# Tuning a minibinder to a phosphohexomutase domain

The target is a bacterial alpha-D-phosphohexomutase C-terminal domain-containing protein.

Target sequence: MFAEIPKTASTPEIRINSSDERKFAIVSAARDYFASQGYETVDVDGVRLIFPDGWGLVRASNTQPMLSMRFEAESEERLNEIRKLMEDKINELNK

Starting binder sequence: MNEAFFEKNFIKYLKKKYGKKYRYIISYLRIYDTYPEEEKPEVAAKILKKYGPILREAFEAVAKL

Predicted complex (target, then binder):
Amino acid sequence: MFAEIPKTASTPEIRINSSDERKFAIVSAARDYFASQGYETVDVDGVRLIFPDGWGLVRASNTQPMLSMRFEAESEERLNEIRKLMEDKINELNK
Amino acid sequence: MNEAFFEKNFIKYLKKKYGKKYRYIISYLRIYDTYPEEEKPEVAAKILKKYGPILREAFEAVAKL
Repeated sequence: MFAEIPKTASTPEIRINSSDERKFAIVSAARDYFASQGYETVDVDGVRLIFPDGWGLVRASNTQPMLSMRFEAESEERLNEIRKLMEDKINELNK
Repeated sequence: MNEAFFEKNFIKYLKKKYGKKYRYIISYLRIYDTYPEEEKPEVAAKILKKYGPILREAFEAVAKL
């Protein structure tokens, strides 16, 4: 028996409707929030949270009233945890 | 010293010296490759701001091999 499986679980691009007026501010607020909570972040294109076993990215679309999100982690469990963390905050900000 | 040998020992040093924390450092290095080339200098600067001393120590240790 052999299972040479990819080391990571990932999502395709996840799109969330937002508004052209607010989408960049929502990403900026998320970046500030996660940084203030002590998460390791890289904010070159949107905000990316760095974990020892995965990462999550949220960015605003330049052309559409939407936010784009992507996630990757070493396990499906960790993938879902990172997704919930970031999606919950983004949904709060995007309301 | 070839690049493959250096990289292998560099990661091995980080793992041995920093334990679980090394995985954060590796994660930062791996996300670097996911950025467009024009954004990579800024990403590198952010990584070095956070982990520069650790990376320098590992580089020097492996360079002695």

All structures and outcomes here are computed predictions, with no laboratory measurement behind them.

## Y28F/I31F/T34S

These replacements fall in the binder's second helix. The starting design has no reliable placement on the target, so the old residues have no assignable partners. The variant is predicted to impair binding. It too lacks a dependable pose, and the start remains the incumbent.

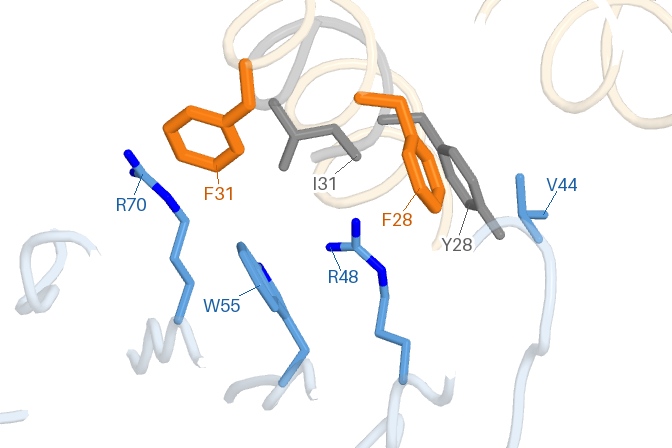
Y28F/I31F near target Val44, Arg48 and Trp55, with the old binder overlaid on the new pose, old side chains gray, new ones orange and target residues blue. In every panel, a dashed line is a polar contact in that particular model; only those that persist from model to model count as bonds in the text.

## Y24I/Y28F/K50A

Two binder tyrosines and a third-helix lysine, all without known partners, become nonpolar. The modelled interaction is about unchanged, so the incumbent stays. A pose does emerge: Ile24 meets target Arg48, Ile50 and Trp55, Phe28 meets target Val42, Val44 and Arg48, and Ala50 touches target Val44.

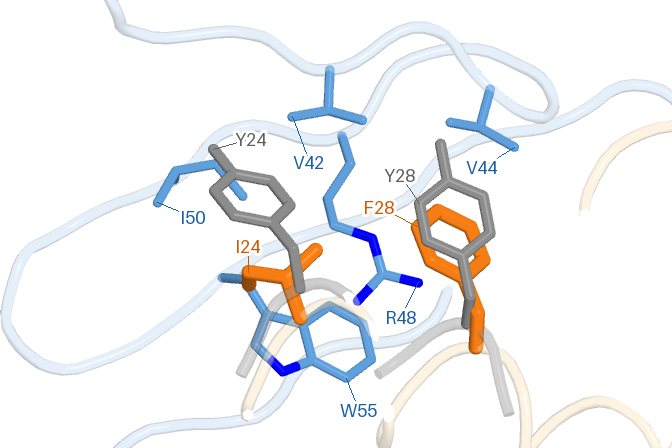
Y24I/Y28F with target Val42, Val44, Arg48, Ile50 and Trp55, the old binder overlaid on the new pose.

## Y24W/I31V

Binder Tyr24 grows and Ile31 shrinks, again from an uncertain placement. This variant is expected to be a weaker binder and is dropped. Its pose is also unreliable, leaving the cause open.

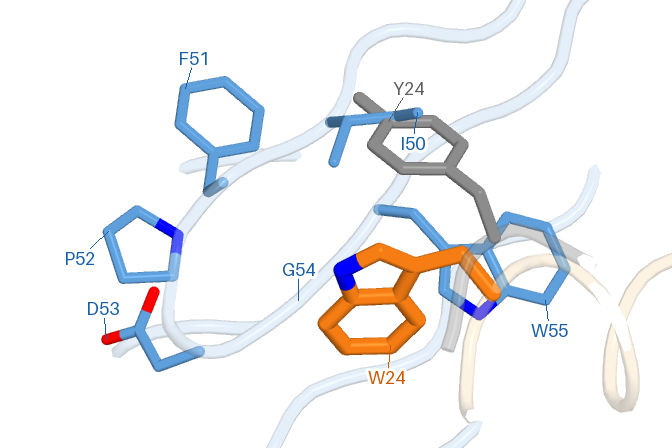
Y24W near target Ile50 through Trp55, the old binder overlaid on the new pose.

## S27Q/Y28H

Binder Ser27 and Tyr28, with no established contacts, become glutamine and histidine. The pair is predicted to improve binding and gives a new incumbent with a defined pose. Gln27 rests on target Pro52 and Gly54, while His28 lies against target Ile50 and hydrogen-bonds to target Glu40. Glutamine's longer reach may help, though the replacements cannot be credited separately.

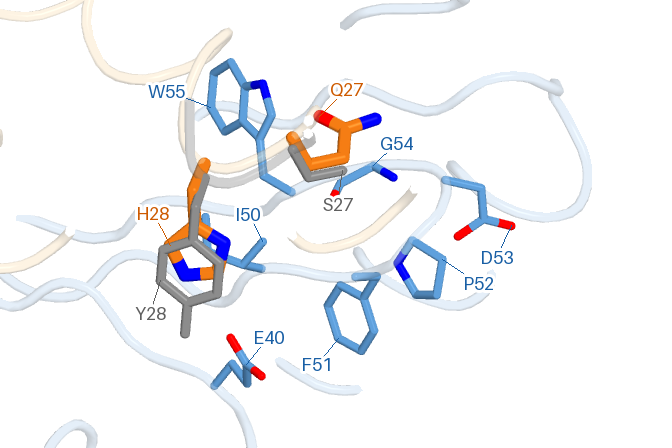
S27Q/Y28H with target Glu40, Ile50, Pro52 and Gly54.

## I31L/E42A

Binder Ile31 sits on target Arg48, Ile50 and Trp55, and binder Glu42 touches target Val44. The modelled interaction gets much weaker, and the variant is discarded. No reliable pose survives. Leucine's different branching may fit poorly, or alanine may be too short to support the third helix's contact.

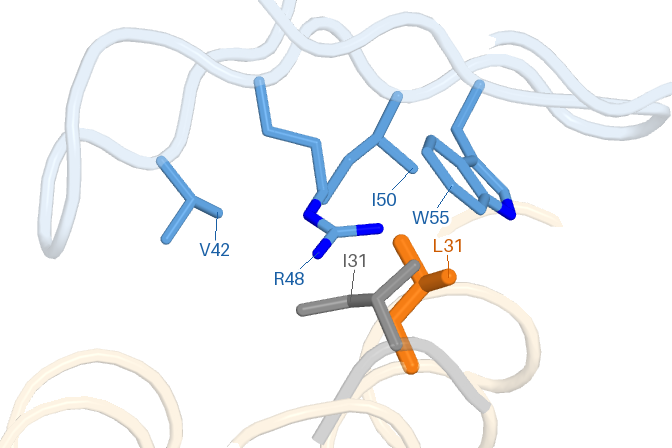
I31L with target Val42, Arg48, Ile50 and Trp55.

## H28Y/K46V

Binder His28 contacts target Glu40 and Ile50, while Lys46 touches target Val44 and forms a salt bridge with target Asp43. The replacements are predicted to stabilize the complex and are carried forward.

The restored Tyr28 hydrogen-bonds to target Glu40 and covers target Val42 and Ile50, whereas Val46 only grazes target Val44. Binder Ile31 gains target Val42 and binder Glu39 gains target Asp45, but binder Tyr51 loses its bond to target Glu40. Better nonpolar coverage may outweigh the lost polar contacts.

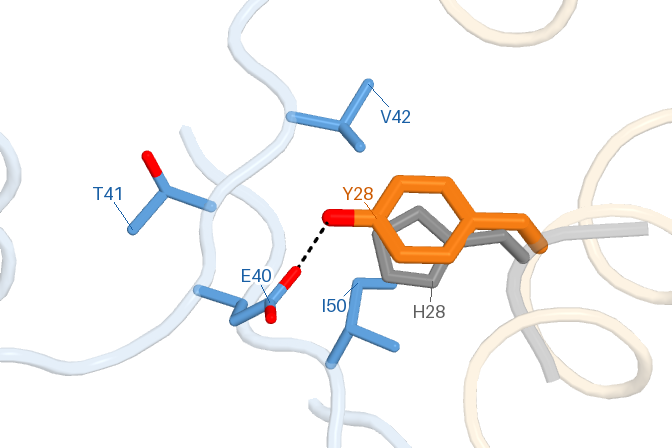
H28Y with target Glu40, Val42 and Ile50.

## I31V

Binder Ile31, now against target Val42, Arg48, Ile50 and Trp55, loses one carbon. The result is expected to be a stronger binder and becomes the incumbent. Val31 gives up only target Val42, which binder Tyr35 and Val43 take over, and binder Tyr28 adds packing against target Glu40. The smaller side chain probably lets its neighbors settle closer.

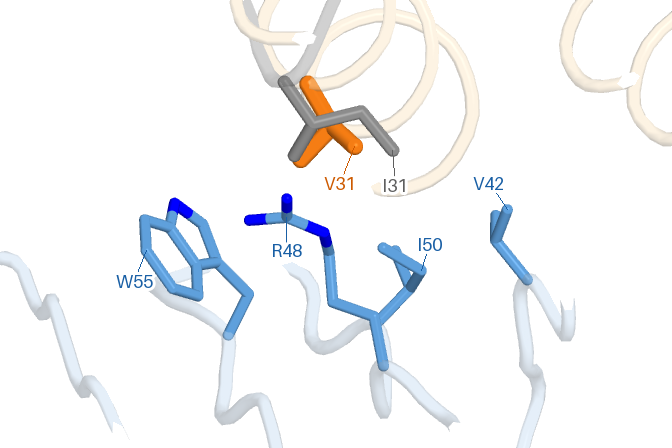
I31V with target Val42, Arg48, Ile50 and Trp55.

## Y28K

Lysine replaces binder Tyr28, which hydrogen-bonds to target Glu40 and covers target Val42 and Ile50. This is predicted to impair binding severely, so tyrosine stays. Lys28 reaches the same partners and forms a salt bridge with target Glu40, but binder Val43 loses target Val42. A charge pair apparently cannot substitute for a broad, rigid ring here.

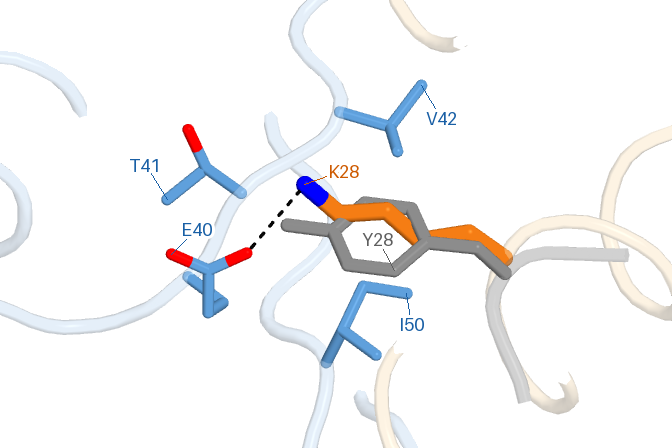
Y28K with target Glu40, Val42 and Ile50.

## L29M

Binder Leu29 touches target Phe2. With methionine, predicted binding is essentially the same, and the incumbent stands. Met29 makes no persistent target contact, suggesting that leucine's contact contributes little.

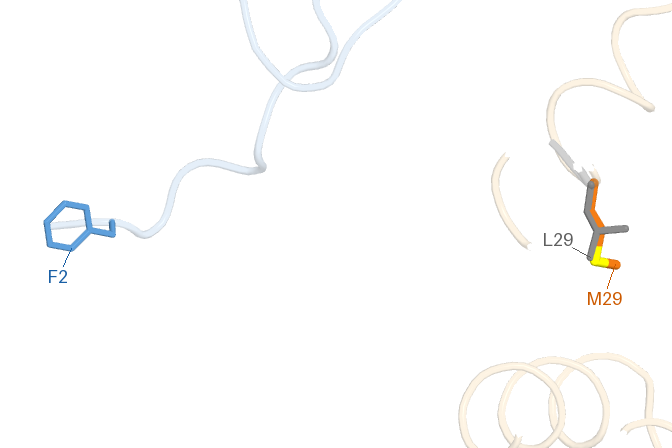
L29M with target Phe2.

## R23Y/V31M

Binder Arg23 lies on target Pro52 and pairs with target Glu74, while Val31 meets target Arg48, Ile50 and Trp55. The variant is predicted to destabilize the complex greatly and is rejected.

Tyr23 retains only target Pro52. Met31 contacts target Val42 and Arg48, leaving Ile50 and Trp55. Binder Tyr35 and Val43 lose target Val42, and binder Arg30 loses a salt bridge to target Glu72. Methionine may crowd the site, although Tyr23 could share the blame.

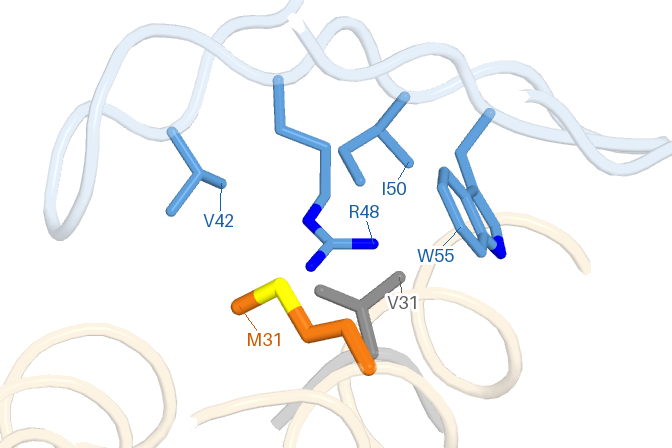
V31M with target Val42, Arg48, Ile50 and Trp55.

## E3K/Y28L/Y35W

Binder Glu3 brushes target Met1, and Tyr28 meets target Glu40, Val42 and Ile50. In the binder's loop, Tyr35 covers target Val42 and Val44 and hydrogen-bonds to target Arg48. A far weaker binder is expected, so none of these replacements is kept. The pose becomes uncertain, plausibly because both tyrosines' shapes and hydroxyls are lost together.

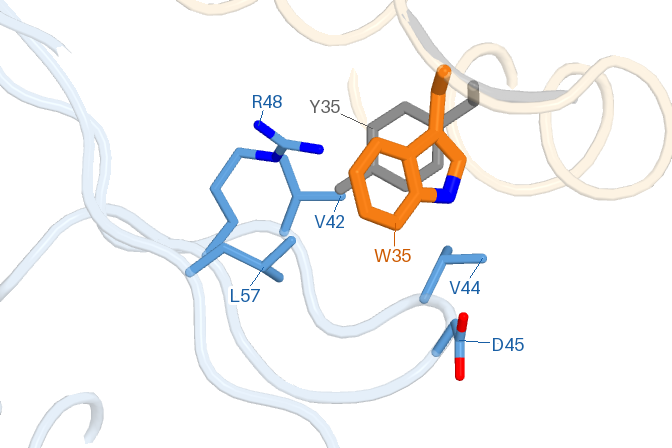
Y35W near target Val42, Val44 and Arg48, the variant overlaid on the earlier pose.

## E3R/Y28S

Binder Glu3, at the fringe by target Met1, becomes arginine, and Tyr28, over target Glu40, Val42 and Ile50, becomes serine. The modelled interaction weakens sharply, leaving the incumbent in place. Arg3 still brushes target Met1, but Ser28 hardly reaches target Ile50, and binder Tyr35 and Val43 lose target Val42. Serine's hydroxyl probably sits too near the backbone to stand in for tyrosine's.

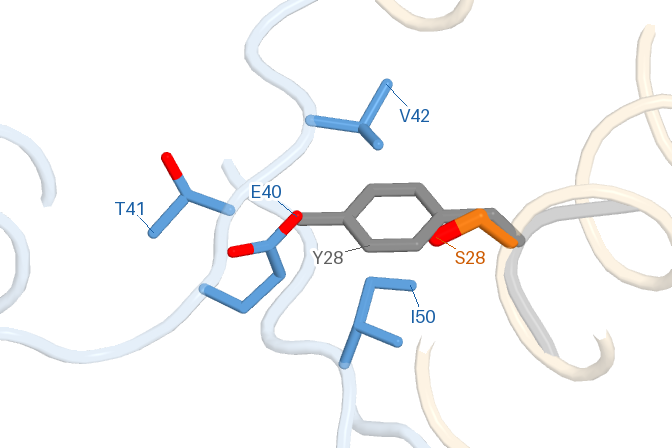
Y28S with target Glu40, Val42 and Ile50.

## E3R/E39K/L55I

Binder Glu3 grazes target Met1, Glu39 touches target Val44 close to the like-charged target Asp45, and Leu55 has no lasting target contact. Together the replacements are predicted to improve binding, and all enter the incumbent. Lys39 keeps target Val44, Arg3 and Ile55 have no steady partners, and binder Tyr35 loses target Val42. Relief of repulsion near target Asp45 is a plausible cause, though it is not isolated.

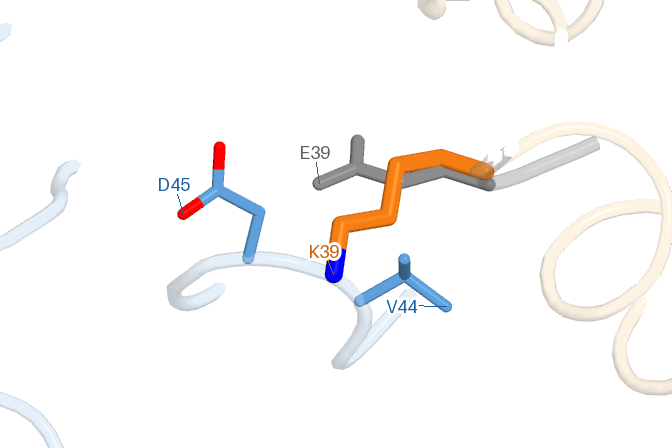
E39K with target Val44 and Asp45.

## K20D/K21L

Neither of these second-helix binder lysines contacts the target consistently. The modelled interaction gets stronger, and both replacements are retained. The new residues also lack steady partners, although binder Asp33 gains a hydrogen bond to the backbone of target Met1. The effect seems indirect, perhaps because aspartate suits the start of a helix.

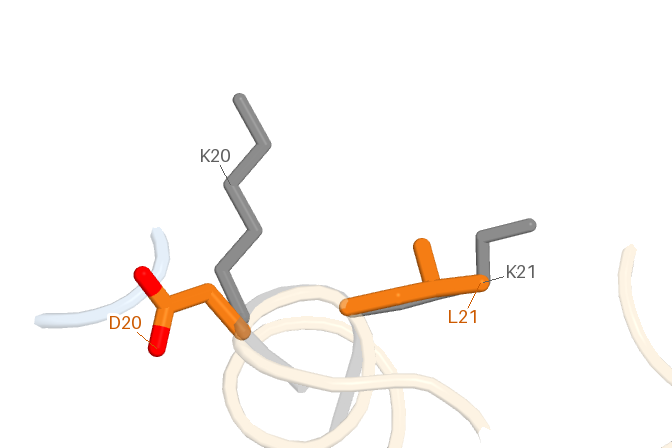
K20D/K21L, with no target residue near enough to draw.

## R23I/Y24A

Binder Arg23 contacts target Pro52 and Glu74, and Tyr24 spreads across target Glu40, Ile50, Phe51 and Pro52. The variant is expected to be a much weaker binder and is set aside.

Ile23 keeps only target Pro52, Ala24 loses steady contact altogether, and binder Tyr51 loses a bond to target Glu40 that had re-formed. Binder Gln27 gains hydrogen bonds to the backbone of target Phe51 and Gly54. These apparently cannot compensate, with the missing ring the likeliest cost.

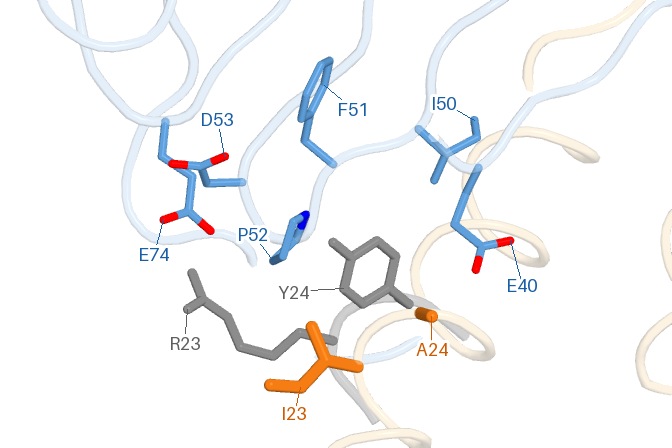
R23I/Y24A with target Glu40, Ile50, Phe51, Pro52 and Glu74.

## F6W/R23F

Binder Phe6, in the first helix, has no regular target partner, while Arg23 meets target Pro52 and Glu74. The pair is predicted to destabilize the complex markedly and is not kept. Trp6 gains no partner, and Phe23 holds target Pro52 without the salt bridge. Either ring might fit badly, but the contacts alone do not establish the cause.

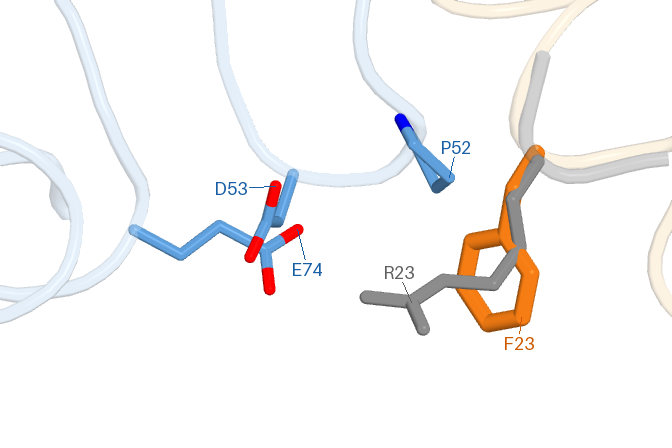
R23F with target Pro52, Asp53 and Glu74.

## Y24N/Q27F

Binder Tyr24 covers target Glu40 and Ile50 through Pro52, and Gln27 rests on target Ile50 and Gly54. These replacements are predicted to impair binding heavily, and the incumbent holds. The binder can no longer be placed reliably. Asparagine may cover too little surface, while phenylalanine may be too bulky against the target's backbone.

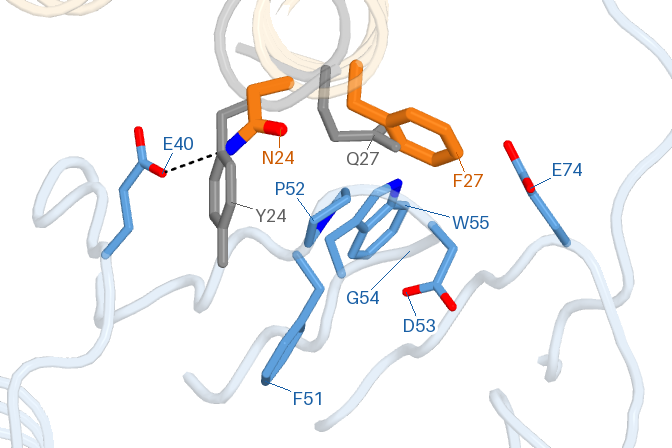
Y24N/Q27F with target Glu40, Phe51, Pro52 and Gly54.

## Y24E/Q27M/Y28S

These binder residues together span target Glu40, Val42, Ile50 through Pro52, and Gly54. The modelled interaction becomes far weaker, so the variant is dropped. Glu24 touches target Pro52 but brings negative charge near target Glu40. Met27 reaches target Ile50, Asp53 and Gly54, and Ser28 merely skims target Ile50. Repulsion probably compounds the loss of both rings.

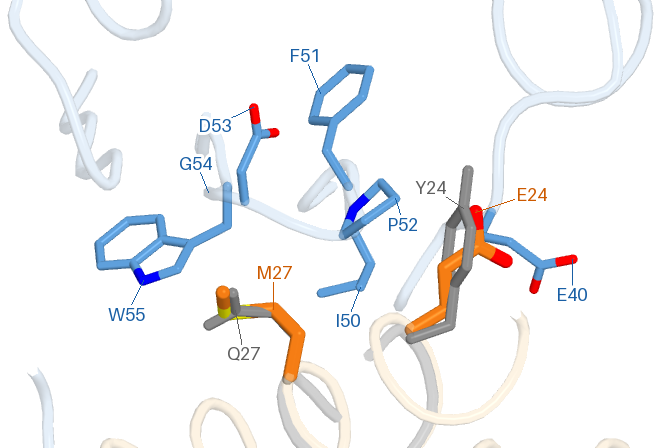
Y24E/Q27M with target Glu40, Ile50, Pro52, Asp53 and Gly54.

## R23A

Alanine replaces binder Arg23, which lies on target Pro52 and forms the salt bridge with target Glu74. Predicted binding stays about level, and the incumbent keeps arginine. Ala23 still touches target Pro52, while the salt bridge and binder Asp33's bond to target Met1 disappear. Both therefore seem dispensable, so the earlier losses involving position 23 more likely reflect bulkier side chains or the accompanying replacements.

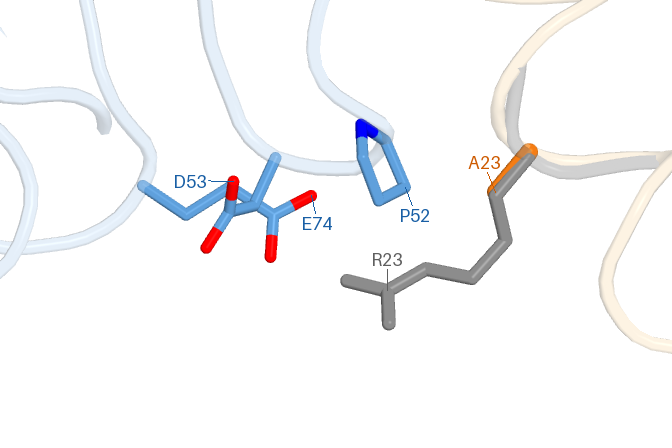
R23A with target Pro52, Asp53 and Glu74.

## The resulting design

The overall best carries E3R/K20D/K21L/S27Q/I31V/E39K/K46V/L55I, with Tyr28 restored. It has a confident modelled interface and is expected to be a far stronger binder than the start.

Final binder sequence: MNRAFFEKNFIKYLKKKYGDLYRYIIQYLRVYDTYPEEKKPEVAAVILKKYGPIIREAFEAVAKL

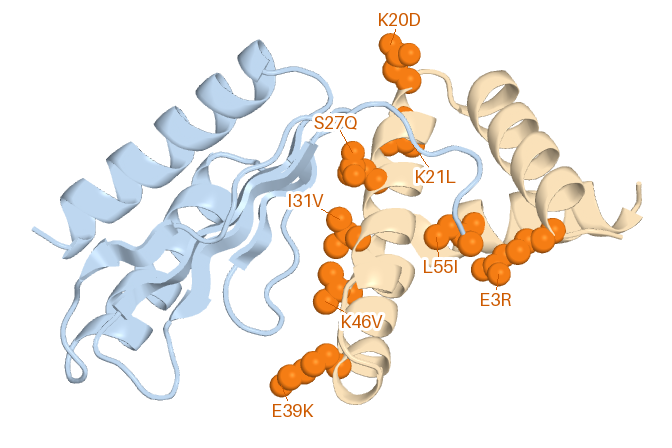
The final complex, with the target pale blue, the binder pale orange and side chains that differ from the start as orange spheres.

## What this target wants from a binder

The predictions favor a helix laid across target Ile50 and its neighbors. Binder position 28 suits tyrosine, whose ring covers target Val42 and Ile50 while it hydrogen-bonds to target Glu40. Position 31 suits compact valine against target Arg48, Ile50 and Trp55. Single replacements support both preferences.

Evidence from combined replacements favors tyrosine at 24 over target Phe51 and Pro52, glutamine at 27 beside target Gly54, and tyrosine at 35 against target Val44 and Arg48. The binder's third helix adds valines at 43 and 46 on target Val42, and lysine at 39 on target Val44. Position 23 accepts arginine or alanine, and position 29 leucine or methionine.

The predictions argue against removing the central aromatic rings, enlarging position 31, or placing acidic side chains near target Glu40 or Asp45. Above all, they favor close packing, which should not be traded away for a salt bridge.